# A nanobody at the helix and loop of a DUF1876 protein

The target is a small protein containing DUF1876, a domain of unknown function; the sequence used here may be only one domain of the whole protein.

Target sequence: MREWTVRVSIYESGDDTHAQAVLLGDSPQHLKAEGDSHRAPDDPVVPEIGDEVAAGRALRHLAERLLVTADDDIAAVTGEDAHVRRS

The binder is a nanobody, numbered sequentially along its chain rather than by an antibody scheme.

Starting sequence: QVQLVESGGGLVQAGGSLRLSCAVSGRNFSDDAMGWFRQAPGKEREFVATIGGSDGNTLYADSVKGRFTISRDTAKNMVFLQMNSLKIEDTALYYCAVELFGGPKYLHLQILWEYWGQGTQVTVSS

The target's site comprises a strand (S37, H38), a loop (R39 to P44) and a helical surface running from I49 to E64, which includes the basic residues R57 and R60. The nanobody approaches mainly through its third binding loop, CDR3. Every structure and binding outcome here is predicted; nothing has been measured. All substitutions are in the binder, and each design is compared with the parent sequence, the best up to that point.

## The footprint of CDR3

The first design combines L100P and L109A. L100 rests against target R60, and L109 against target P44. For this variant, binding probably persists unchanged, and the parent stays. P100 still meets R60, A109 only grazes target D43, and binder E99 gains a salt bridge to target R57. The gain and the loss may offset each other.

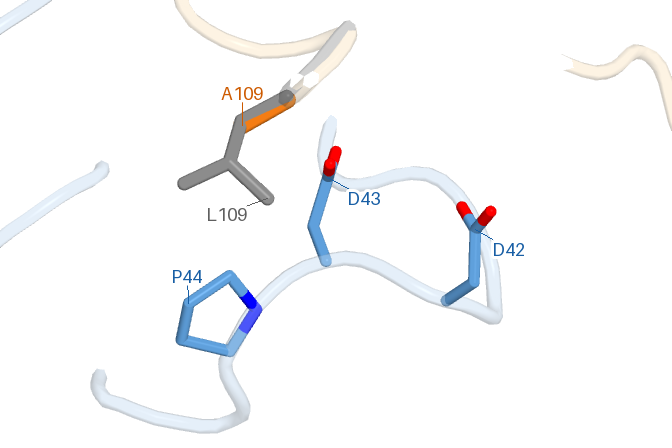
L109A near target D42, D43 and P44, with the old side chain gray, the new one orange and target residues blue. Each close-up shows one of several predicted models, with close polar atoms joined by dashes; the text goes by what most predictions agree on, which may be fewer bonds.

Next come R27G, F101Y, I111Y and L112F. R27 pairs with target E64 but lies near the like charge of R60, and F101 has no stable partner. I111 nestles against target S37, H38, R39 and D43, with backbone hydrogen bonds to D43 and R57; L112 also has a backbone bond to R57. The predicted association is strongly disfavored relative to the parent. No reliable binding geometry emerges. A tyrosine may be too large for the niche around I111, though any of the four could contribute.

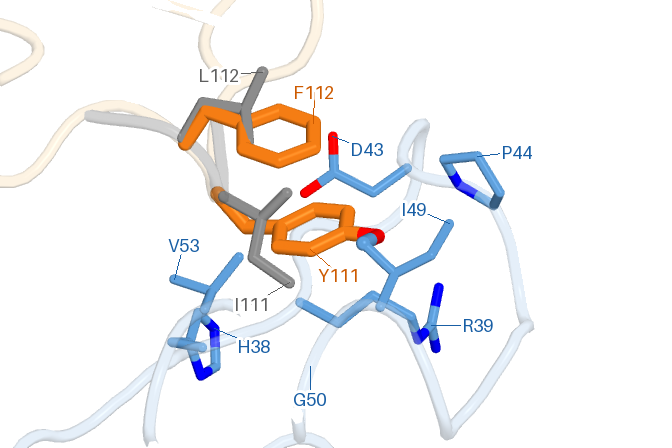
I111Y and L112F with target H38, R39, D43, P44, I49, G50 and V53.

R27K and L112F are then joined by E114A. Besides the E64 salt bridge and R57 backbone bond, this involves E114, which forms salt bridges with target R57 and R60 and a hydrogen bond with H61. With these substitutions, predicted affinity falls. The complex is too uncertain to read, but alanine cannot pair with arginine, making the missing carboxylate a likely factor.

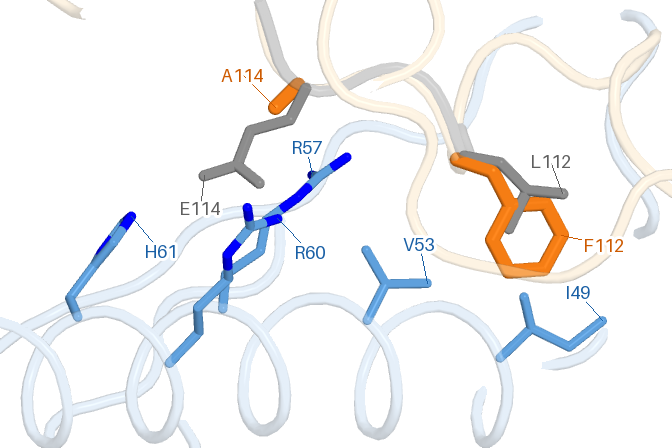
E114A and L112F with target I49, V53, R57, R60 and H61.

S54D and Y106G alter residues without lasting target contact, while L109A again shortens the side chain on target P44. Computed for this set: essentially unaltered binding, so the parent is kept. D54 and G106 remain unengaged, and A109 just brushes D43. Leucine at 109 appears dispensable in this background.

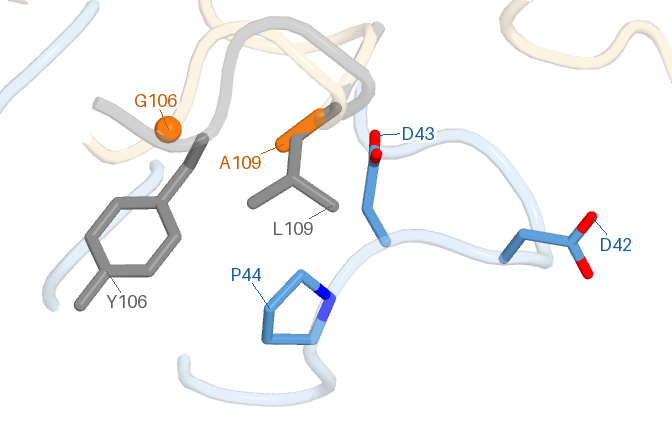
L109A and Y106G with target D42, D43 and P44.

L100N, I111Y and L112I affect the residue on target R60, the one against the target strand, and its neighbor bonded to R57. The model suggests that they leave affinity far lower than before. The binder finds no convincing position. I111Y recurs here with different companions, which strengthens the suspicion of crowding without proving it.

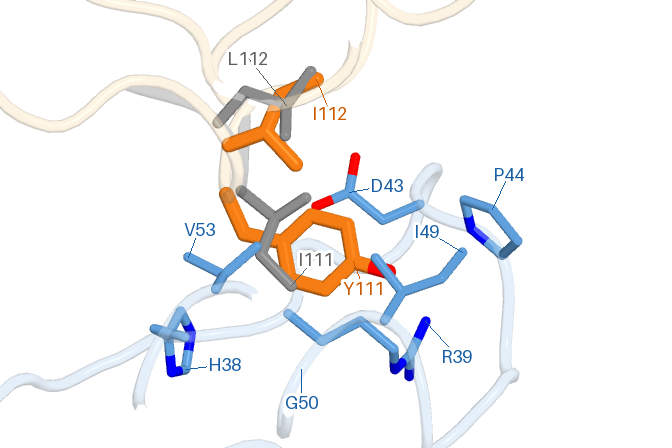
I111Y and L112I with target H38, R39, D43, P44, I49, G50 and V53.

Another design carries D31Y, Q110R, L112A and W113Y. D31 has no regular partner; Q110 lies on target A40 and has a backbone bond to D43; L112 bonds to target R57, which W113 only skims. Binding probably deteriorates sharply, and the modelled placement is unreliable. Arginine at 110 might disturb the fit against the loop, or alanine at 112 might support CDR3 less well.

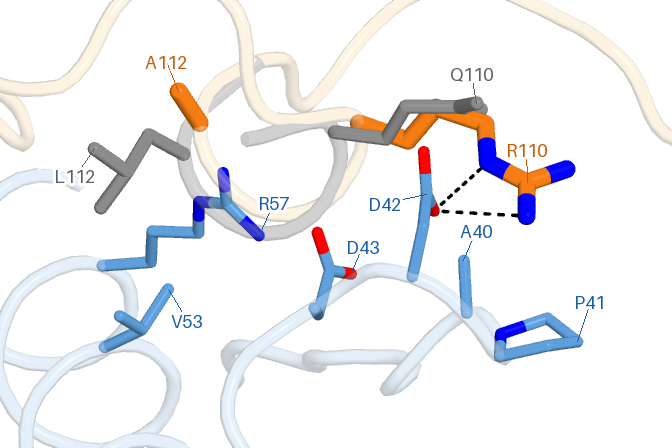
Q110R and L112A with target A40, P41, D42, D43, V53 and R57.

## Around target R57 and R60

L100G and W113Y shrink the residues that rest on target R60 and skim R57, respectively. For the binder carrying both, the predicted association is favored, and this becomes the parent sequence. G100 gives up its contact, but Y113 gains a backbone hydrogen bond to R57 and binder E99 a salt bridge to R60. Smaller side chains may let CDR3 settle closer to the arginines. W113Y alone therefore seems an unlikely cause of the preceding loss.

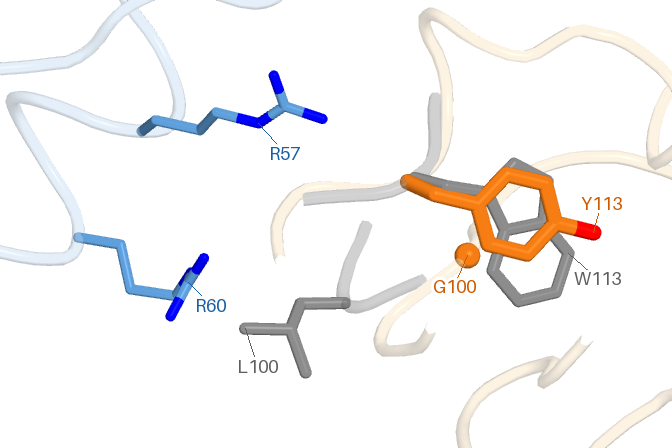
W113Y and L100G beside target R57 and R60.

In this parent, F101 touches target V53, and L109 covers target D43 and P44. With F101Y and L109P, computed affinity falls steeply, and no dependable complex forms. Proline could distort the backbone leading into Q110 and I111. F101Y, present in an earlier large loss, is also a candidate.

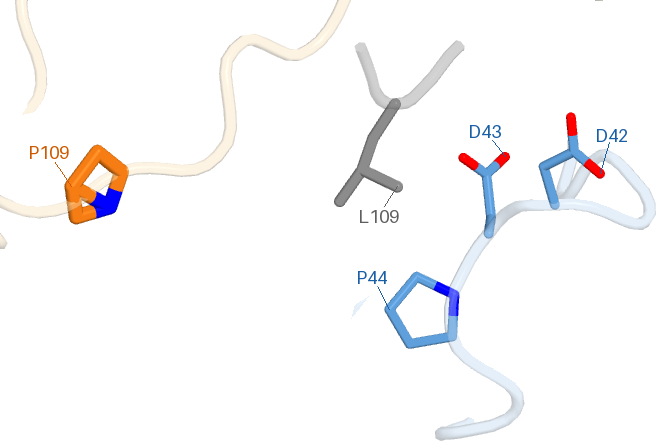
L109P near target D42, D43 and P44, with the variant laid onto the earlier design's pose.

I111N, Y113E and Y115W replace the isoleucine against target S37, H38 and D43, the tyrosine bonded to R57, and a tyrosine at the edge of H61. Computed for this trio: much weaker binding. The orientation is unresolved. Asparagine approaches isoleucine in size but is polar, so the niche may need a hydrophobic occupant.

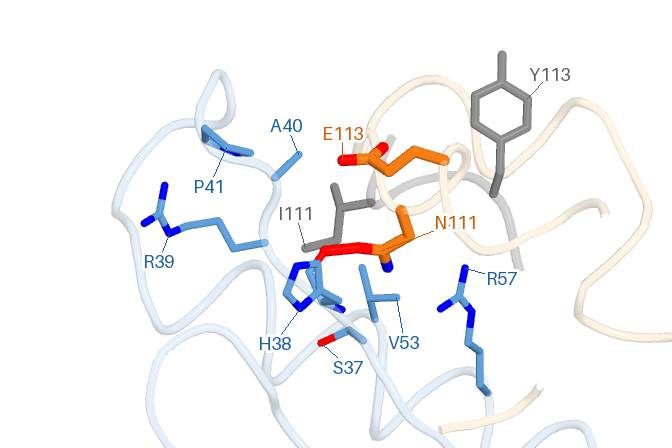
I111N and Y113E with target S37 to P41, V53 and R57.

N28S, G100P and H108Y all change residues with no persistent target contact. The model suggests that they leave affinity higher than before, and all three are carried forward. P100 and F101 now lie on target R60, while S28 and Y108 remain unengaged. Binder E99 switches its salt bridge from R60 to R57; the R27 bridge to target E64 and the Y113 backbone bond disappear. Proline may stiffen CDR3 usefully, although it brought no net gain when paired with L109A.

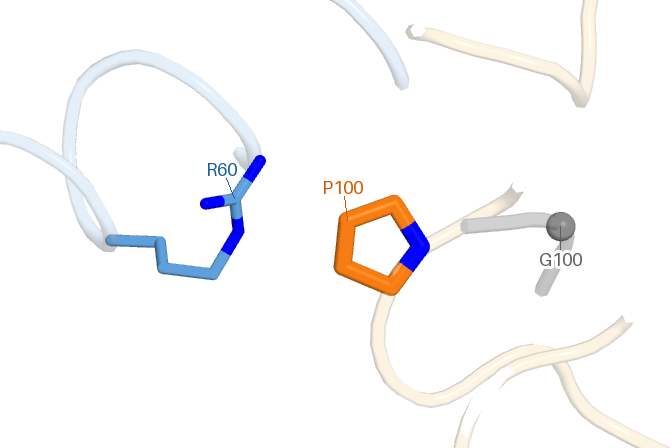
G100P beside target R60, with the old binder laid onto the new pose.

## Between the target's loop and helix

L109F, Y113K and E114I alter the leucine on target D43 and P44, the tyrosine now grazing R57, and the glutamate bridging R57 and R60. For this variant, binding probably deteriorates greatly. No trustworthy arrangement is found. Removing an acid and adding a base beside two arginines is a plausible electrostatic cause.

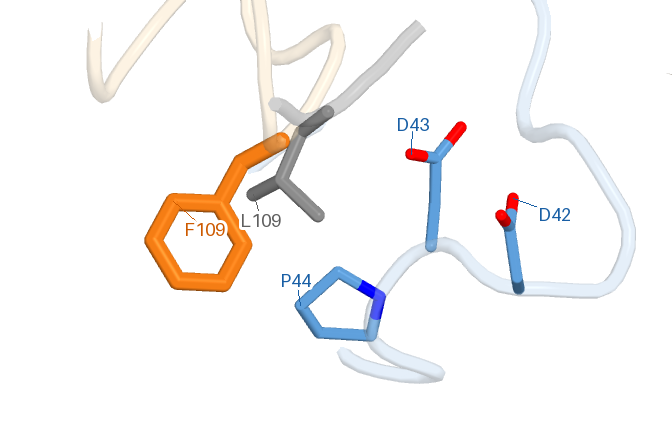
L109F near target D42, D43 and P44, with the variant laid onto the earlier design's pose.

The next design contains F101L, L109E, I111S and E114D. F101 leans on target R60, L109 on the loop, and E114 on both arginines, while I111 now also reaches target I49. The computed association is heavily disfavored relative to the parent, with no clear binding mode. Serine would underfill the niche, E109 would face target aspartates, and D114 keeps its charge but has less reach.

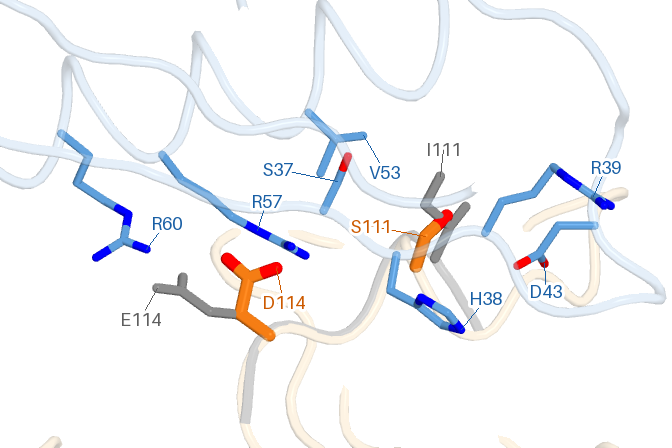
I111S and E114D with target S37, H38, R39, D43, V53, R57 and R60, the variant laid onto the earlier design's pose.

I111V, L112E and E114W change the niche residue, a leucine lightly touching target V53 and R57, and the arginine-paired glutamate. Predicted affinity drops far below the parent's, and the binder's position is uncertain. Tryptophan forfeits the salt bridges, so this says little about whether valine alone would serve at 111.

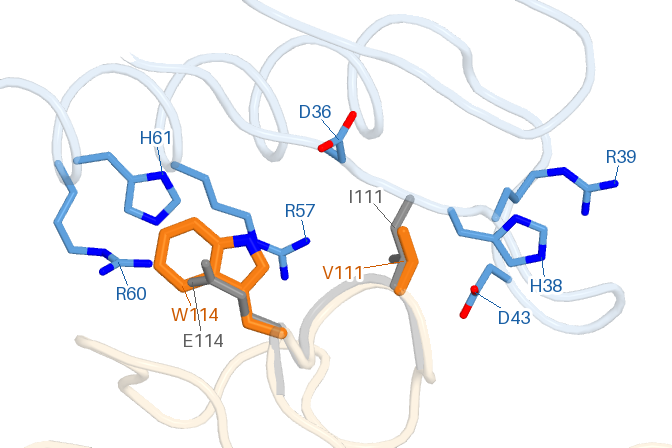
I111V and E114W with target D36, H38, R39, D43, R57, R60 and H61, the variant laid onto the earlier design's pose.

L109K and L112V replace the leucines on target D43 and P44 and near V53 and R57. Computed for this pair: much weaker binding. K109 keeps the P44 contact and hydrogen-bonds to the backbone of target D42, and both V112 and Y113 form backbone bonds to R57. However, F101 leaves target R60 and I111 leaves S37. The lost packing may outweigh the new bonds, though the contacts do not fully explain so large a drop.

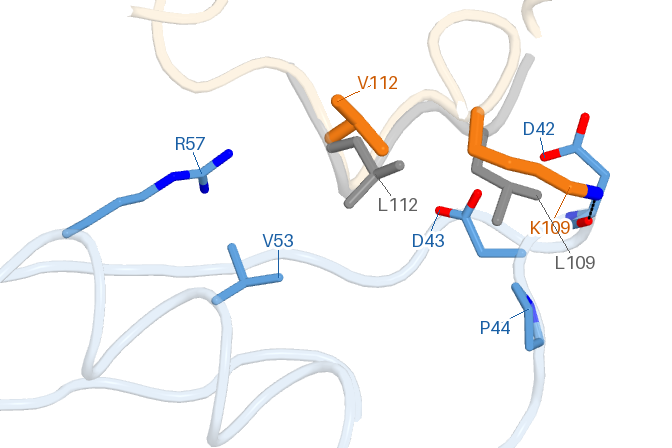
L109K and L112V with target D42, D43, P44, V53 and R57.

P100T, L109R, Y113D and E114S involve the proline on target R60, the leucine on the loop, the tyrosine near R57 and the bridging glutamate. The model suggests that they leave affinity far lower than before. No credible complex results. An acid at 113 apparently cannot make up for one lost at 114, at least amid these other changes.

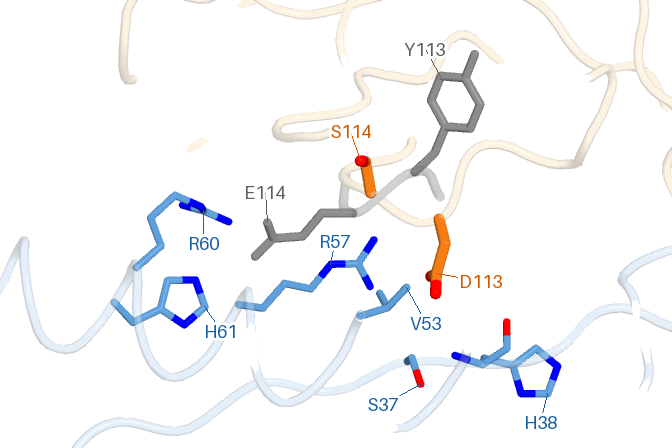
Y113D and E114S with target S37, H38, V53, R57, R60 and H61, the variant laid onto the earlier design's pose.

F101D, Q110T, I111K and E114Y replace residues lying on target R60, A40, the strand and the arginine pair, respectively. Binding probably deteriorates severely, and the geometry cannot be trusted. Lysine would bring positive charge into the niche near target R39 and R57, while tyrosine removes the neighboring countercharge.

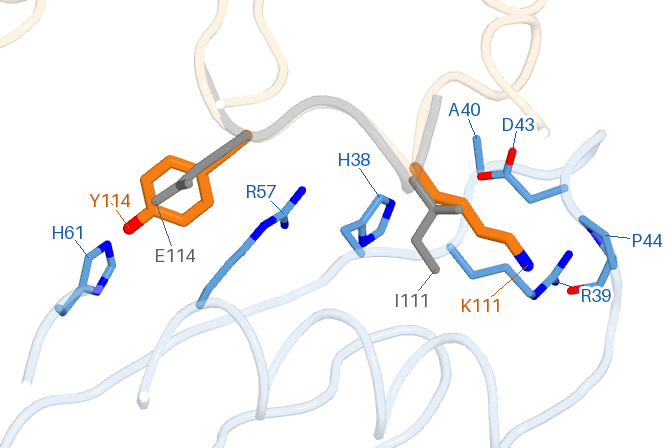
I111K and E114Y with target H38, R39, A40, D43, P44, R57 and H61, the variant laid onto the earlier design's pose.

N57S, E99A, K105R and L109F come next. Binder N57 and K105 make no steady contact, E99 pairs with target R57, and L109 covers target D43 and P44. The predicted association is favored over the parent's, and all four are kept. F109 extends the packing to target D42, and L112 regains its backbone bond to R57; S57, A99 and R105 stay unengaged. The broad ring may cover the loop better, though its effect is not isolated. Its earlier appearance in a large loss came with Y113K and E114I, which now look the likelier causes.

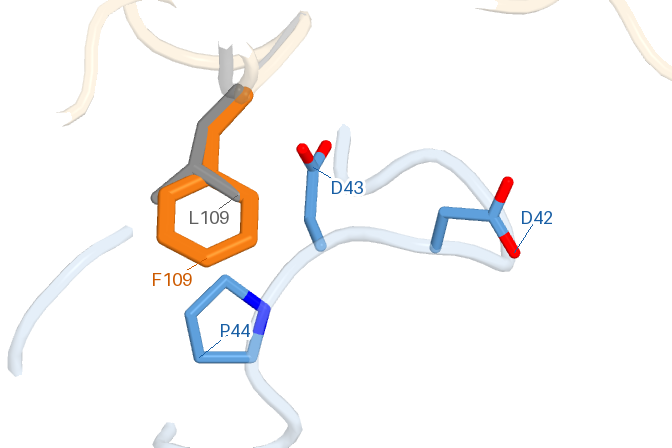
L109F against target D42, D43 and P44.

## What the site asks of a binder

This last design is the best overall, predicted to bind far better than the start, with moderate confidence in its interface. It carries N28S, N57S, E99A, L100P, K105R, H108Y, L109F and W113Y.

Final sequence: QVQLVESGGGLVQAGGSLRLSCAVSGRSFSDDAMGWFRQAPGKEREFVATIGGSDGSTLYADSVKGRFTISRDTAKNMVFLQMNSLKIEDTALYYCAVAPFGGPRYLYFQILYEYWGQGTQVTVSS

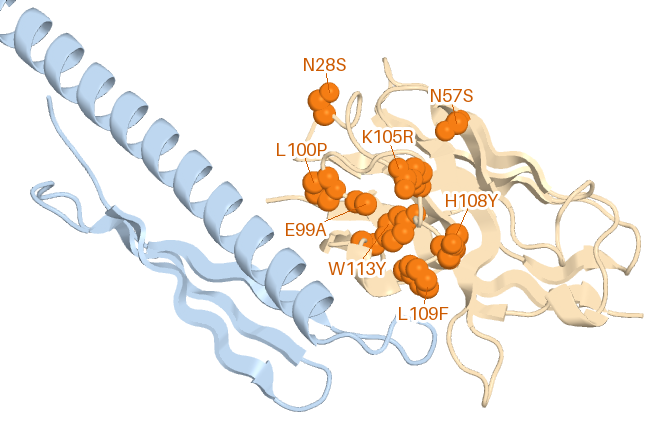
The final complex, with the target pale blue, the binder pale orange and side chains that differ from the start as orange spheres.

The predictions favor a branched hydrophobic isoleucine at binder position 111, against the target strand and I49, and a glutamate at 114, reaching target R57, R60 and H61. Every design replacing either fares worse, although always with other substitutions present. Q110 and L112, whose backbones bond to target D43 and R57, are likewise best retained.

Around this core, the predictions favor nonpolar cover: proline at 100 and phenylalanine at 101 on target R60, and phenylalanine at 109 on the D42 to P44 loop. The salt bridges from binder R27 and E99 appear expendable. The changes to avoid, on this computed evidence, are bulky or polar residues at 111, loss or shortening of the acid at 114, charge at 113, and charge or proline at 109.